# Mutational analysis of a minibinder against a HIRAN domain-containing protein

The target is a HIRAN domain-containing protein from Rhodospirillales.

Target sequence: MSGHDKLARISAIVDGKDWRAANRPPLSYRGRVAGAYFYDGAFDWSQQTARQGARQGDVLAAIREPDNPYDRHAIALWTFDAQVGHVPANVACDLAPLMDAGHPLWVQVWREAITDEPSNIEIVYFGPAIDEWRDRQ

Starting binder sequence: LSEEKRKIMIEFKKSYADFKEEARKILRRARAKGASEADIQELIKDIDEAEEDLIREYLEAMR

Co-folded model of the target and the binder:
């Protein structure tokens, strides 16, 4: 994994944070992480390493995958070093063009989940891409 | 040095300079968003891991 790719994820995470804010993001847009069960970054299956896996309050890097052979609108969700999953395709379809136009998407884990079943990690979408999408409605 | 290795070294010098400049910008933005010095030190640890990966890739390419 390229060091530049890790640095880009750190940059995206910092952009989605405000350390002065004690409150949740003000947005009401919520969703689930797609495909999280298949990614090492999504879960902490060990009780010993609570720092692995996506936890409530974590800001995730939302990274465009324009060359994804299965979905040209794909938006990957990452910690700085591990993939958590994707934005669901039906949401990504609307947001990917806005990100490509220069409106970053910020994502925060709303509810973590650690289960033996398919993932139900819940996220909140916020920031410039959501503001632009809302303004165009 | 071979021509191939000279090209790799030149490209790495630029890549590493770009990395360091972007890392400085990230830390500046974090401070502007209220990151404490403890928060900055945690970011530096993550940036150091990214830097180690970059250097490791270069050293392997020069082998």
């Amino acid at each position: 994994m390229s060091g530049h790719d890790k640095l880009a994820r750190i940059s995206a995470i910092v952009d989605g944070k405000d350390w002065r804010a004690a409150n949740r993001p003000p947005l009401s847009y919520r969703g689930r992480v797609a495909g999280a069960y298949f990614y090492d970054g999504a879960f902490d299956w060990s009780q010993q390493t609570a720092r692995q896996g996506a936890r409530q309050g974590d800001v995730l890097a939302a990274i465009r995958e324009p060359d994804n052979p299965y979905d040209r609108h794909a938006i990957a969700l990452w910690t700085f070093d591990a993939q958590v999953g994707h934005v669901p395709a039906n949401v990504a379809c609307d947001l990917a063009p806005l990100m490509d136009a220069g409106h970053p998407l910020w994502v925060q884990v709303w509810r973590e989940a650690i289960t033996d079943e398919p993932s139900n990690i819940e996220i909140v979408y916020f920031g410039p891409a959501i503001d632009e999408w809302r303004d165009r409605q | 040095l071979s021509e191939e290795k000279r090209k790799i070294m030149i490209e790495f010098k630029k890549s590493y300079a770009d990395f360091k400049e972007e890392a400085r910008k990230i830390l500046r933005r974090a401070r502007a968003k209220g990151a404490s010095e403890a928060d900055i030190q945690e970011l530096i640890k993550d940036i150091d891991e990214a830097e180690e990966d970059l250097i490791r890739e270069y050293l392997e390419a020069m082998r």

All structures and outcomes described here come from computation, and none reflects a measured affinity.

## 1. F19L+D53F+E57R

The starting design is the first baseline. Binder Phe19 rests against target His4 and Leu7, binder Asp53 forms a salt bridge with target Lys6, and binder Glu57 touches target Ser2. F19L+D53F+E57R is predicted to be unfavorable for binding, so the baseline stays.

On the target, Leu19 now touches Gly3 and His4, Phe53 covers Met1, Ser2 and Lys6, and Arg57 hydrogen-bonds to the Met1 backbone. These contacts may not make up for the lost salt bridge.

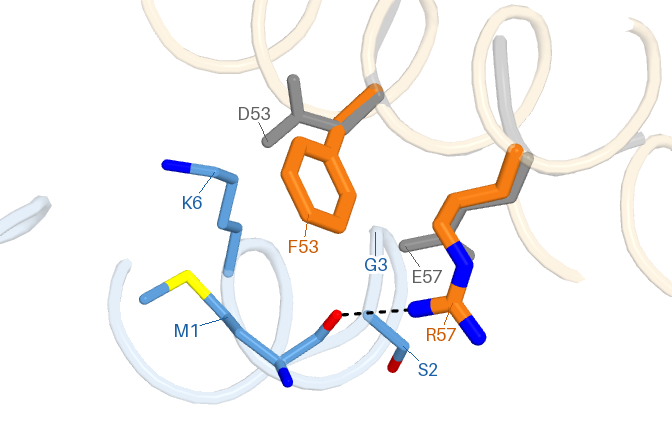
D53F and E57R beside target Met1, Ser2, Gly3 and Lys6, with old side chains gray, new ones orange and target residues blue. Only one of the repeated predictions is pictured each time, with dashes for its possible hydrogen bonds; the text follows the consensus of the predictions, so the two can differ.

## 2. I26N+A30G+E57A

Binder Ile26 lies across target Leu7, Ser11 and Val14, while binder Ala30 meets target Trp19 and binder Glu57 meets target Ser2. Set against the baseline, the I26N+A30G+E57A variant is far inferior in predicted binding.

No reliable complex emerges. Asparagine probably suits the largely nonpolar patch poorly, and glycine both removes a packing methyl group and tends to loosen a helix.

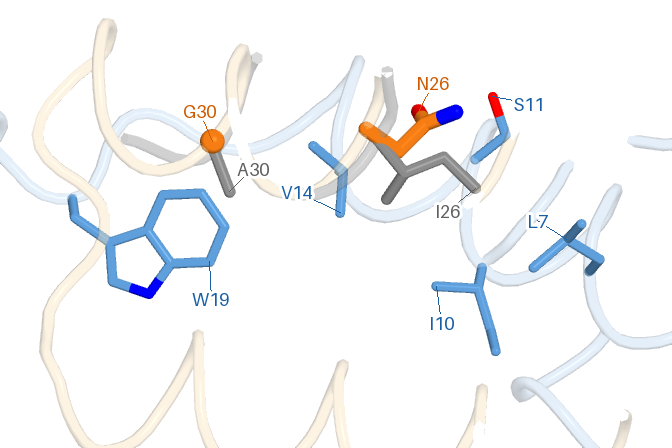
I26N and A30G overlaid on the baseline pose near target Leu7, Ser11, Val14 and Trp19.

## 3. R29H+L43M

Binder Arg29 hydrogen-bonds to target Ser11 and pairs with target Asp15. Binder Leu43, in the second helix, sits against target Val14 and Trp19. Relative to the baseline, R29H+L43M makes the predicted interaction much weaker.

The binder's placement becomes uncertain. Histidine is shorter than arginine and mostly uncharged, so it is unlikely to keep the salt bridge, and the more flexible methionine may add to the cost.

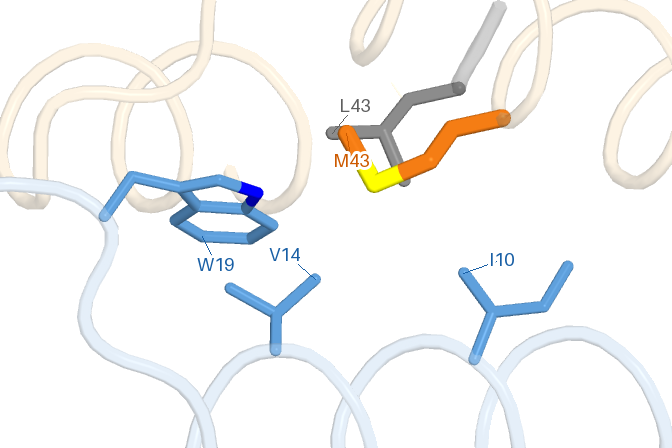
L43M near target Ile10, Val14 and Trp19.

## 4. R29D+L54Q

Binder Arg29 engages target Ser11 and Asp15, whereas binder Leu54 only grazes target Gly3 and His4. R29D+L54Q is predicted to be strongly unfavorable for binding.

There is no dependable model of the new contacts, but aspartate would face target Asp15 with a like charge. Together with step 3, this suggests that position 29 needs a long, positive side chain, although neither step changes it alone.

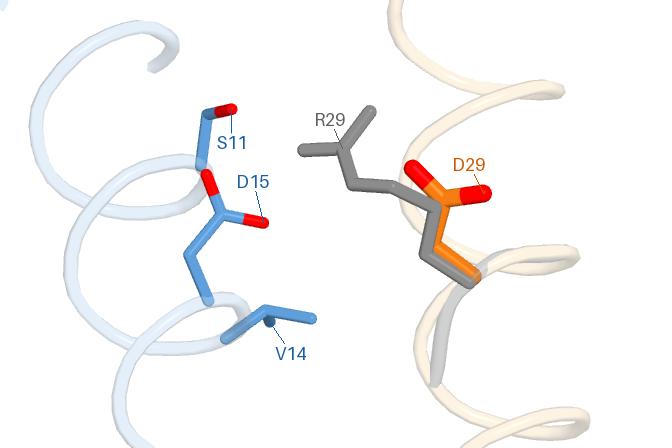
R29D overlaid on the baseline pose near target Ser11, Val14 and Asp15.

## 5. I26F+K33H

Binder Ile26 covers target Leu7, Ser11 and Val14. Binder Lys33, at the end of the first helix, lies along target Val14, Asp15 and Trp19 and hydrogen-bonds to the backbone of target Asp15, Lys17 and Trp19. Modelled binding of the I26F+K33H variant is far inferior to that of the baseline.

The variant cannot be positioned with confidence. Phenylalanine may crowd the target helix, and histidine probably cannot reach the backbone carbonyls that accept hydrogen bonds from lysine.

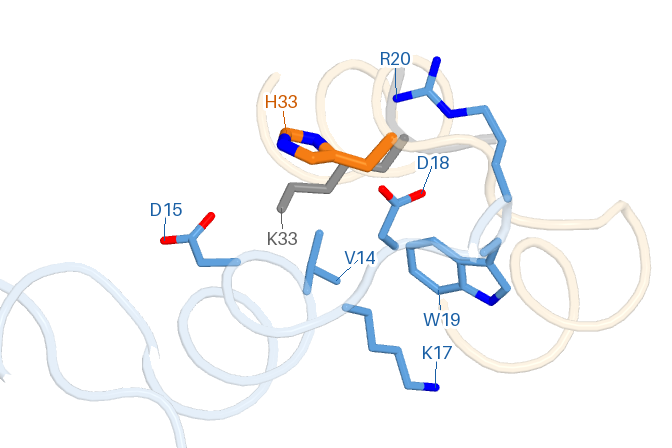
K33H overlaid on the baseline pose near target Val14, Asp15, Lys17 and Trp19.

## 6. A30D+A32G+A35K

Binder Ala30 and the binder loop residue Ala35 both contact target Trp19, and binder Ala32 brushes target Arg20. Relative to the baseline, A30D+A32G+A35K greatly weakens the computed interaction.

No trustworthy arrangement is found. Replacing small methyl groups with larger, charged side chains probably leaves a poor seat for the tryptophan ring, and glycine may fray the end of the helix.

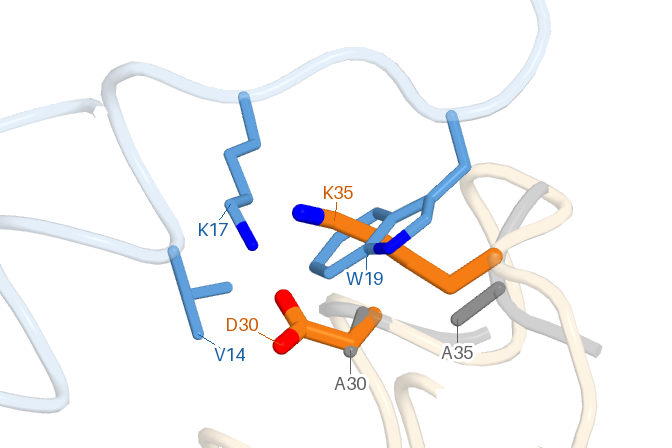
A30D and A35K overlaid on the baseline pose near target Val14, Lys17 and Trp19.

## 7. S15G+A50S+E57R

Binder Ser15 hydrogen-bonds to target His4, binder Ala50 fits against target Gly3 and Lys6, and binder Glu57 touches target Ser2. S15G+A50S+E57R is expected to be highly unfavorable for binding.

The bound geometry is unresolved. Glycine removes a hydrogen-bonding hydroxyl, while serine adds one at a close approach between helices. Both also favor helix less than the residues they replace, which may matter as much.

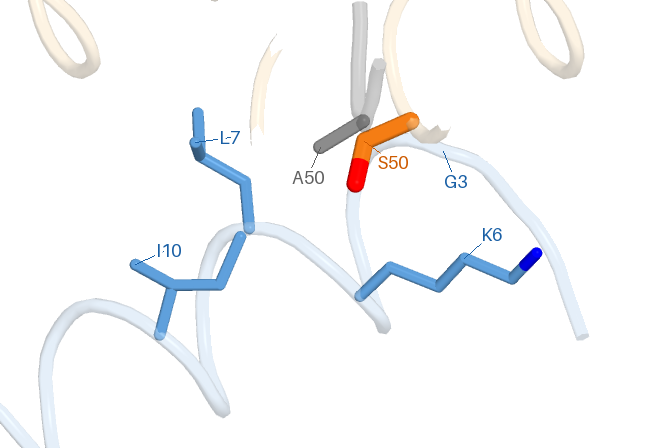
A50S near target Gly3, Lys6, Leu7 and Ile10.

## 8. A35V+L54I+E57R

Binder Ala35 contacts target Trp19, binder Leu54 lightly touches target Gly3 and His4, and binder Glu57 meets target Ser2. The A35V+L54I+E57R variant is compared with the baseline, and its predicted binding is far inferior.

The complex is again poorly defined. Valine may be too bulky for the loop beside target Trp19. Arg57 is unlikely to be the sole cause, since the step 1 variant carries it and still docks.

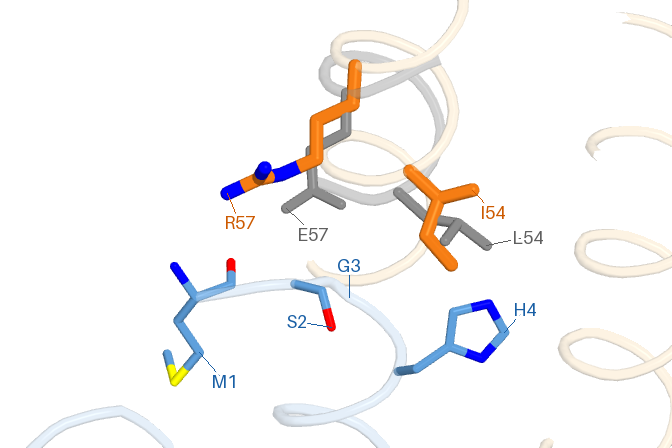
E57R and L54I near target Met1, Ser2, Gly3 and His4.

## 9. D46Y+E49K

Binder Asp46 lies against target Ile10 and Phe80. Binder Glu49 also touches target Phe80 and sits close to the like-charged target Asp81. Relative to the baseline, D46Y+E49K makes the predicted interaction stronger, and the variant becomes the new baseline.

Tyr46 spans target Ile10, Phe80 and Asp81, and binder Leu43 gains contact with Phe80. Lys49 only skims target Lys6 and Asp81. An aromatic ring plausibly suits this hydrophobic patch better than a carboxylate, though relief of charge repulsion could also contribute.

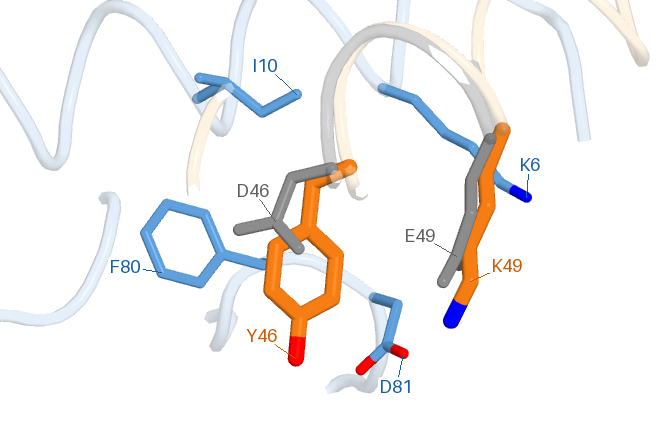
D46Y and E49K near target Lys6, Ile10, Phe80 and Asp81.

## 10. Y46I+I47P+K49M

Binder Tyr46 covers target Ile10, Phe80 and Asp81, binder Ile47 rests on target Leu7 and Ile10, and binder Lys49 makes slight contact with target Lys6 and Asp81. Y46I+I47P+K49M is predicted to be very unfavorable for binding.

No credible docking results. Proline lacks the backbone NH that a helix needs and probably distorts the second helix, so the step says little about isoleucine at 46 or methionine at 49.

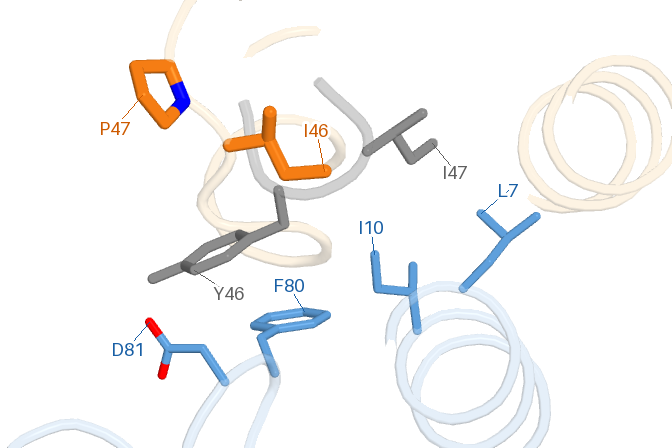
Y46I and I47P overlaid on the baseline pose near target Leu7, Ile10, Phe80 and Asp81.

## 11. E22I+I26L+A50Q

Binder Glu22 and Ile26 both contact target Leu7, with Ile26 also reaching target Ser11 and Val14. Binder Ala50 faces target Gly3 and Lys6. Against the baseline, the E22I+I26L+A50Q variant shows far inferior computed binding.

Its orientation on the target is uncertain. Glutamine may not fit where alanine sits, and leucine branches differently from isoleucine, so even that conservative exchange could disturb the packing.

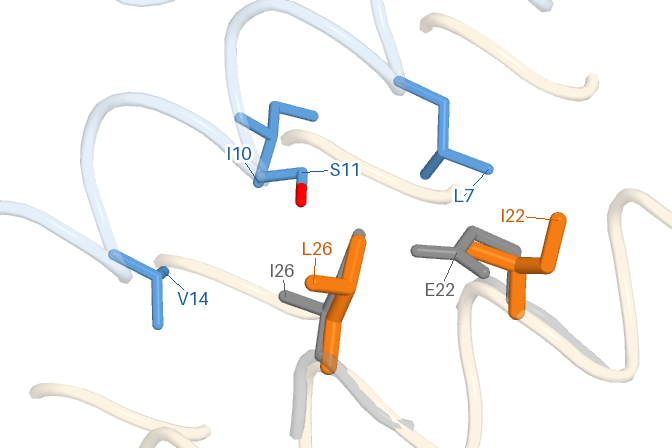
I26L and E22I overlaid on the baseline pose near target Leu7, Ile10, Ser11 and Val14.

## 12. F19R+E22H+L54S

In the current baseline, binder Phe19 contacts target Gly3, His4 and Leu7, binder Glu22 contacts target Leu7, and binder Leu54 contacts target His4. F19R+E22H+L54S makes the predicted interaction neither appreciably stronger nor weaker, and it is not adopted.

His22 keeps the contact with target Leu7, but Arg19 and Ser54 scarcely reach the target. Binder Ser15 loses its hydrogen bonds to target His4, while binder Ile26 picks up target Ile10. The contacts around His4 therefore appear dispensable, or at least easily offset.

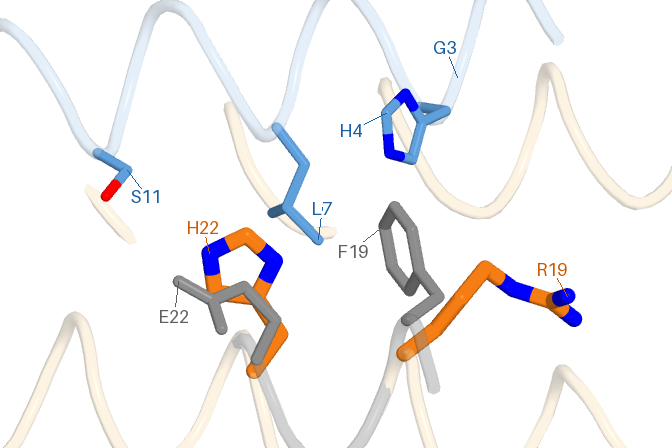
F19R and E22H near target Gly3, His4, Leu7 and Ser11.

## 13. G34D+D39F+L54G

Binder Gly34, in the loop, grazes target Trp19 and Arg20. Binder Asp39 lies against target Trp19, and binder Leu54 against target His4. G34D+D39F+L54G is predicted to be markedly unfavorable for binding.

The model yields no convincing complex. The turn may depend on backbone angles that glycine adopts most easily, phenylalanine may crowd the tryptophan, and a glycine at 54 could destabilize the second helix.

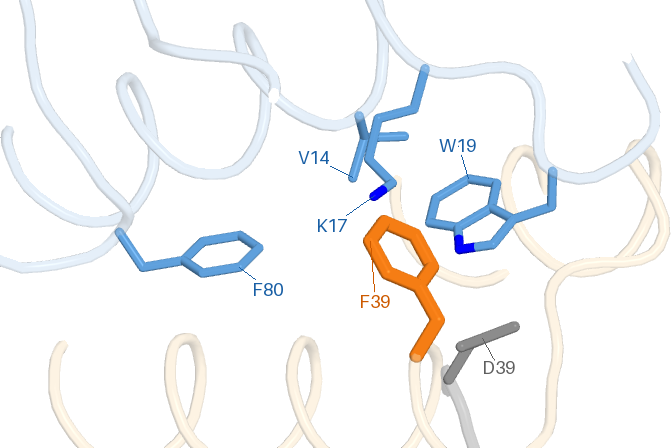
D39F overlaid on the baseline pose near target Val14, Lys17, Trp19 and Phe80.

## 14. A32V+K33R

Binder Ala32 brushes target Arg20. Binder Lys33 hydrogen-bonds to the backbone of target Val14, Asp15, Lys17, Trp19 and Arg20, and lies along Asp15 and Trp19. The A32V+K33R variant is inferior to the baseline in predicted binding.

Val32 remains marginal. Arg33 loses the bonds to target Val14 and Lys17 but keeps the other contacts, and binder Glu22 leaves target Leu7. The flat guanidinium group may fit this cluster of carbonyls less well than lysine's compact ammonium group.

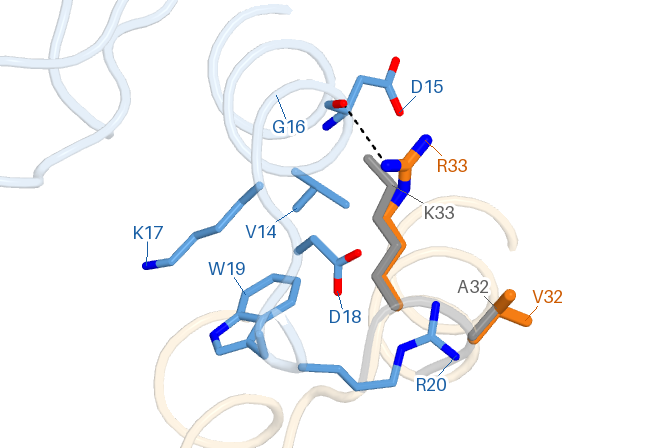
K33R and A32V near target residues Val14 through Arg20.

## 15. K7E+D18S+K49E

Binder Lys7 and Asp18 have no persistent contact with the target, and binder Lys49 only skims target Lys6 and Asp81. Relative to the baseline, K7E+D18S+K49E strengthens the predicted interaction, and all three mutations are carried forward.

Glu7 and Ser18 also make no lasting contact, and the restored Glu49 again sits near the negative charge of target Asp81. The contacts do not explain the gain. Because Lys49 can be given up, the benefit in step 9 more likely comes from Tyr46.

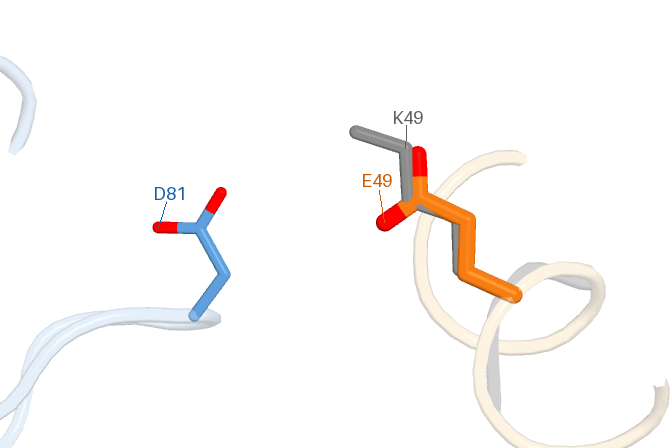
K49E near target Asp81.

## 16. F19Y+A23I+I26Y

Binder Phe19 contacts target Gly3, His4 and Leu7, binder Ala23 just reaches target Leu7, and binder Ile26 covers target Leu7, Ser11 and Val14. F19Y+A23I+I26Y is expected to be strongly unfavorable for binding.

No well-defined complex forms in the model. All three side chains grow on one helical face and probably crowd the surface around target Leu7. Asparagine, phenylalanine, leucine and tyrosine at position 26 have each accompanied a large loss, always alongside other mutations.

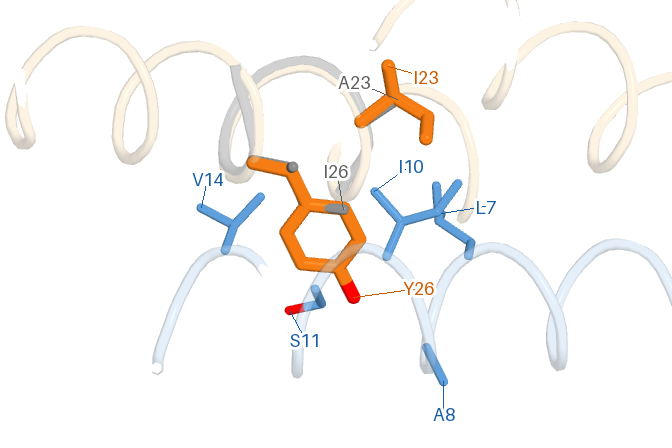
I26Y and A23I overlaid on the baseline pose near target Leu7, Ile10, Ser11 and Val14.

## 17. E7R+S18D+Y46D

Binder Glu7 and Ser18 lack steady target contacts, while binder Tyr46 spans target Ile10, Phe80 and Asp81. Set against the baseline, the E7R+S18D+Y46D variant is far inferior in modelled binding.

Arg7 and Asp18 likewise stay clear of the target. Asp46 touches target Ile10 and Phe80 but not Asp81, and Phe80 loses binder Leu43 while gaining binder Glu49. Exchanging nonpolar cover for acidic side chains at this patch is a likely cause.

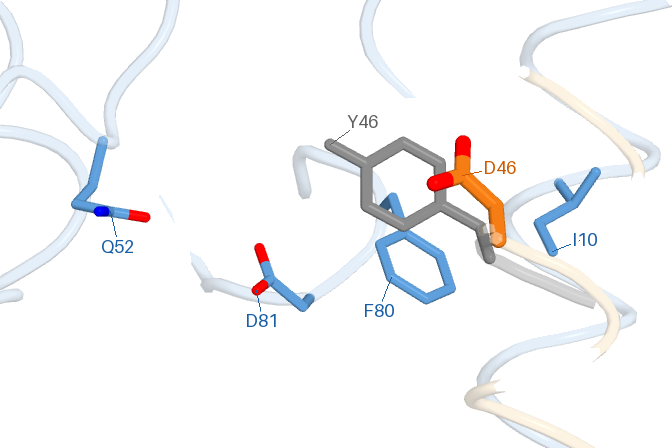
Y46D near target Ile10, Gln52, Phe80 and Asp81.

## 18. E22R+K33R

Binder Glu22 touches target Leu7. Binder Lys33 rests on target Trp19 and hydrogen-bonds to the backbone of target Val14, Asp15, Lys17 and Trp19. Relative to the baseline, E22R+K33R makes the predicted interaction weaker.

Arg22 keeps target Leu7 and adds a hydrogen bond to target His4. Arg33 adds contacts with target Asp15 and Arg20 but, as in step 14, loses the bond to target Lys17. That shared loss suggests that lysine's geometry matters beyond its charge.

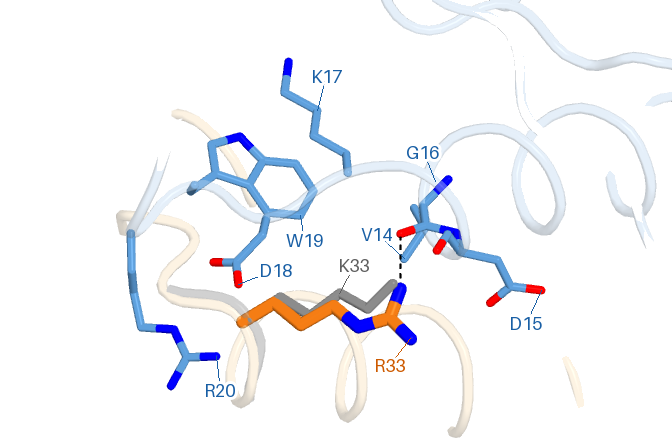
K33R near target residues Val14 through Arg20.

## 19. S18D+Y46D

Binder Ser18 has no lasting target contact, and binder Tyr46 covers target Ile10, Phe80 and Asp81. S18D+Y46D is predicted to be highly unfavorable for binding.

Asp18 remains out of contact, and Asp46 again reaches only target Ile10 and Phe80. Binder Asp39 loses a hydrogen bond to target Trp19, while binder Lys33 gains packing against target Val14. With Glu7 retained, the large drop of step 17 recurs. Removal of the tyrosine is the likeliest reason, although an indirect effect of position 18 cannot be excluded.

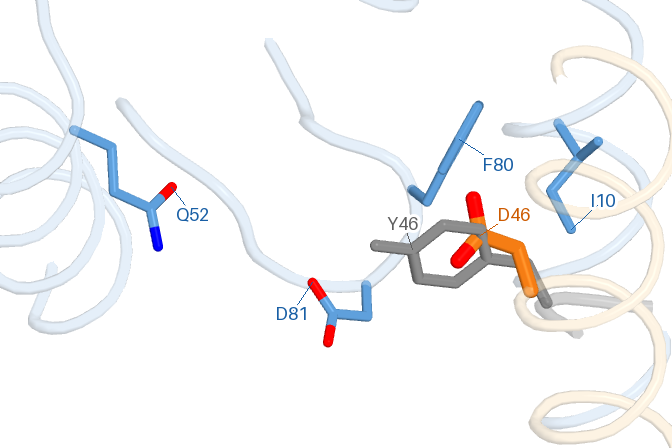
Y46D beside target Ile10, Gln52, Phe80 and Asp81.

## Final design and target preferences

The best design is the step 15 variant, which differs from the start by K7E+D18S+D46Y. It is predicted to bind far better than the starting design, and its interface is modelled with confidence.

Final binder sequence: LSEEKREIMIEFKKSYASFKEEARKILRRARAKGASEADIQELIKYIDEAEEDLIREYLEAMR

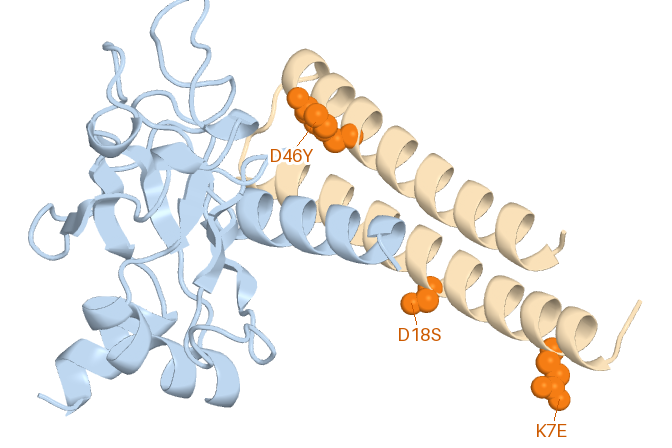
The whole final complex, with the target pale blue, the binder pale orange and side chains that differ from the start shown as orange spheres.

Because every step combines mutations, preferences at single positions are inferences. The predictions favor a hydrophobic core of binder Ile26, Leu43 and Ile47 over target Leu7, Ile10 and Val14, extended by tyrosine at binder position 46 against target Ile10 and Phe80. They also favor small side chains at binder positions 30 and 35, beside target Trp19, and at 50, opposite target Gly3.

Among polar contacts, they favor binder Arg29 at target Ser11 and Asp15, binder Lys33 at the target backbone from Val14 to Trp19, and, more tentatively, binder Asp39 at target Trp19 and binder Asp53 at target Lys6. Binder positions 19, 22 and 54 appear more tolerant, and the acidic Glu49 is accepted near target Asp81.

The predictions argue against aspartate at binder position 46, replacement of binder Ile26 or Arg29, arginine or histidine at 33, added bulk or charge facing target Trp19, and proline or new glycines within the binder's helices.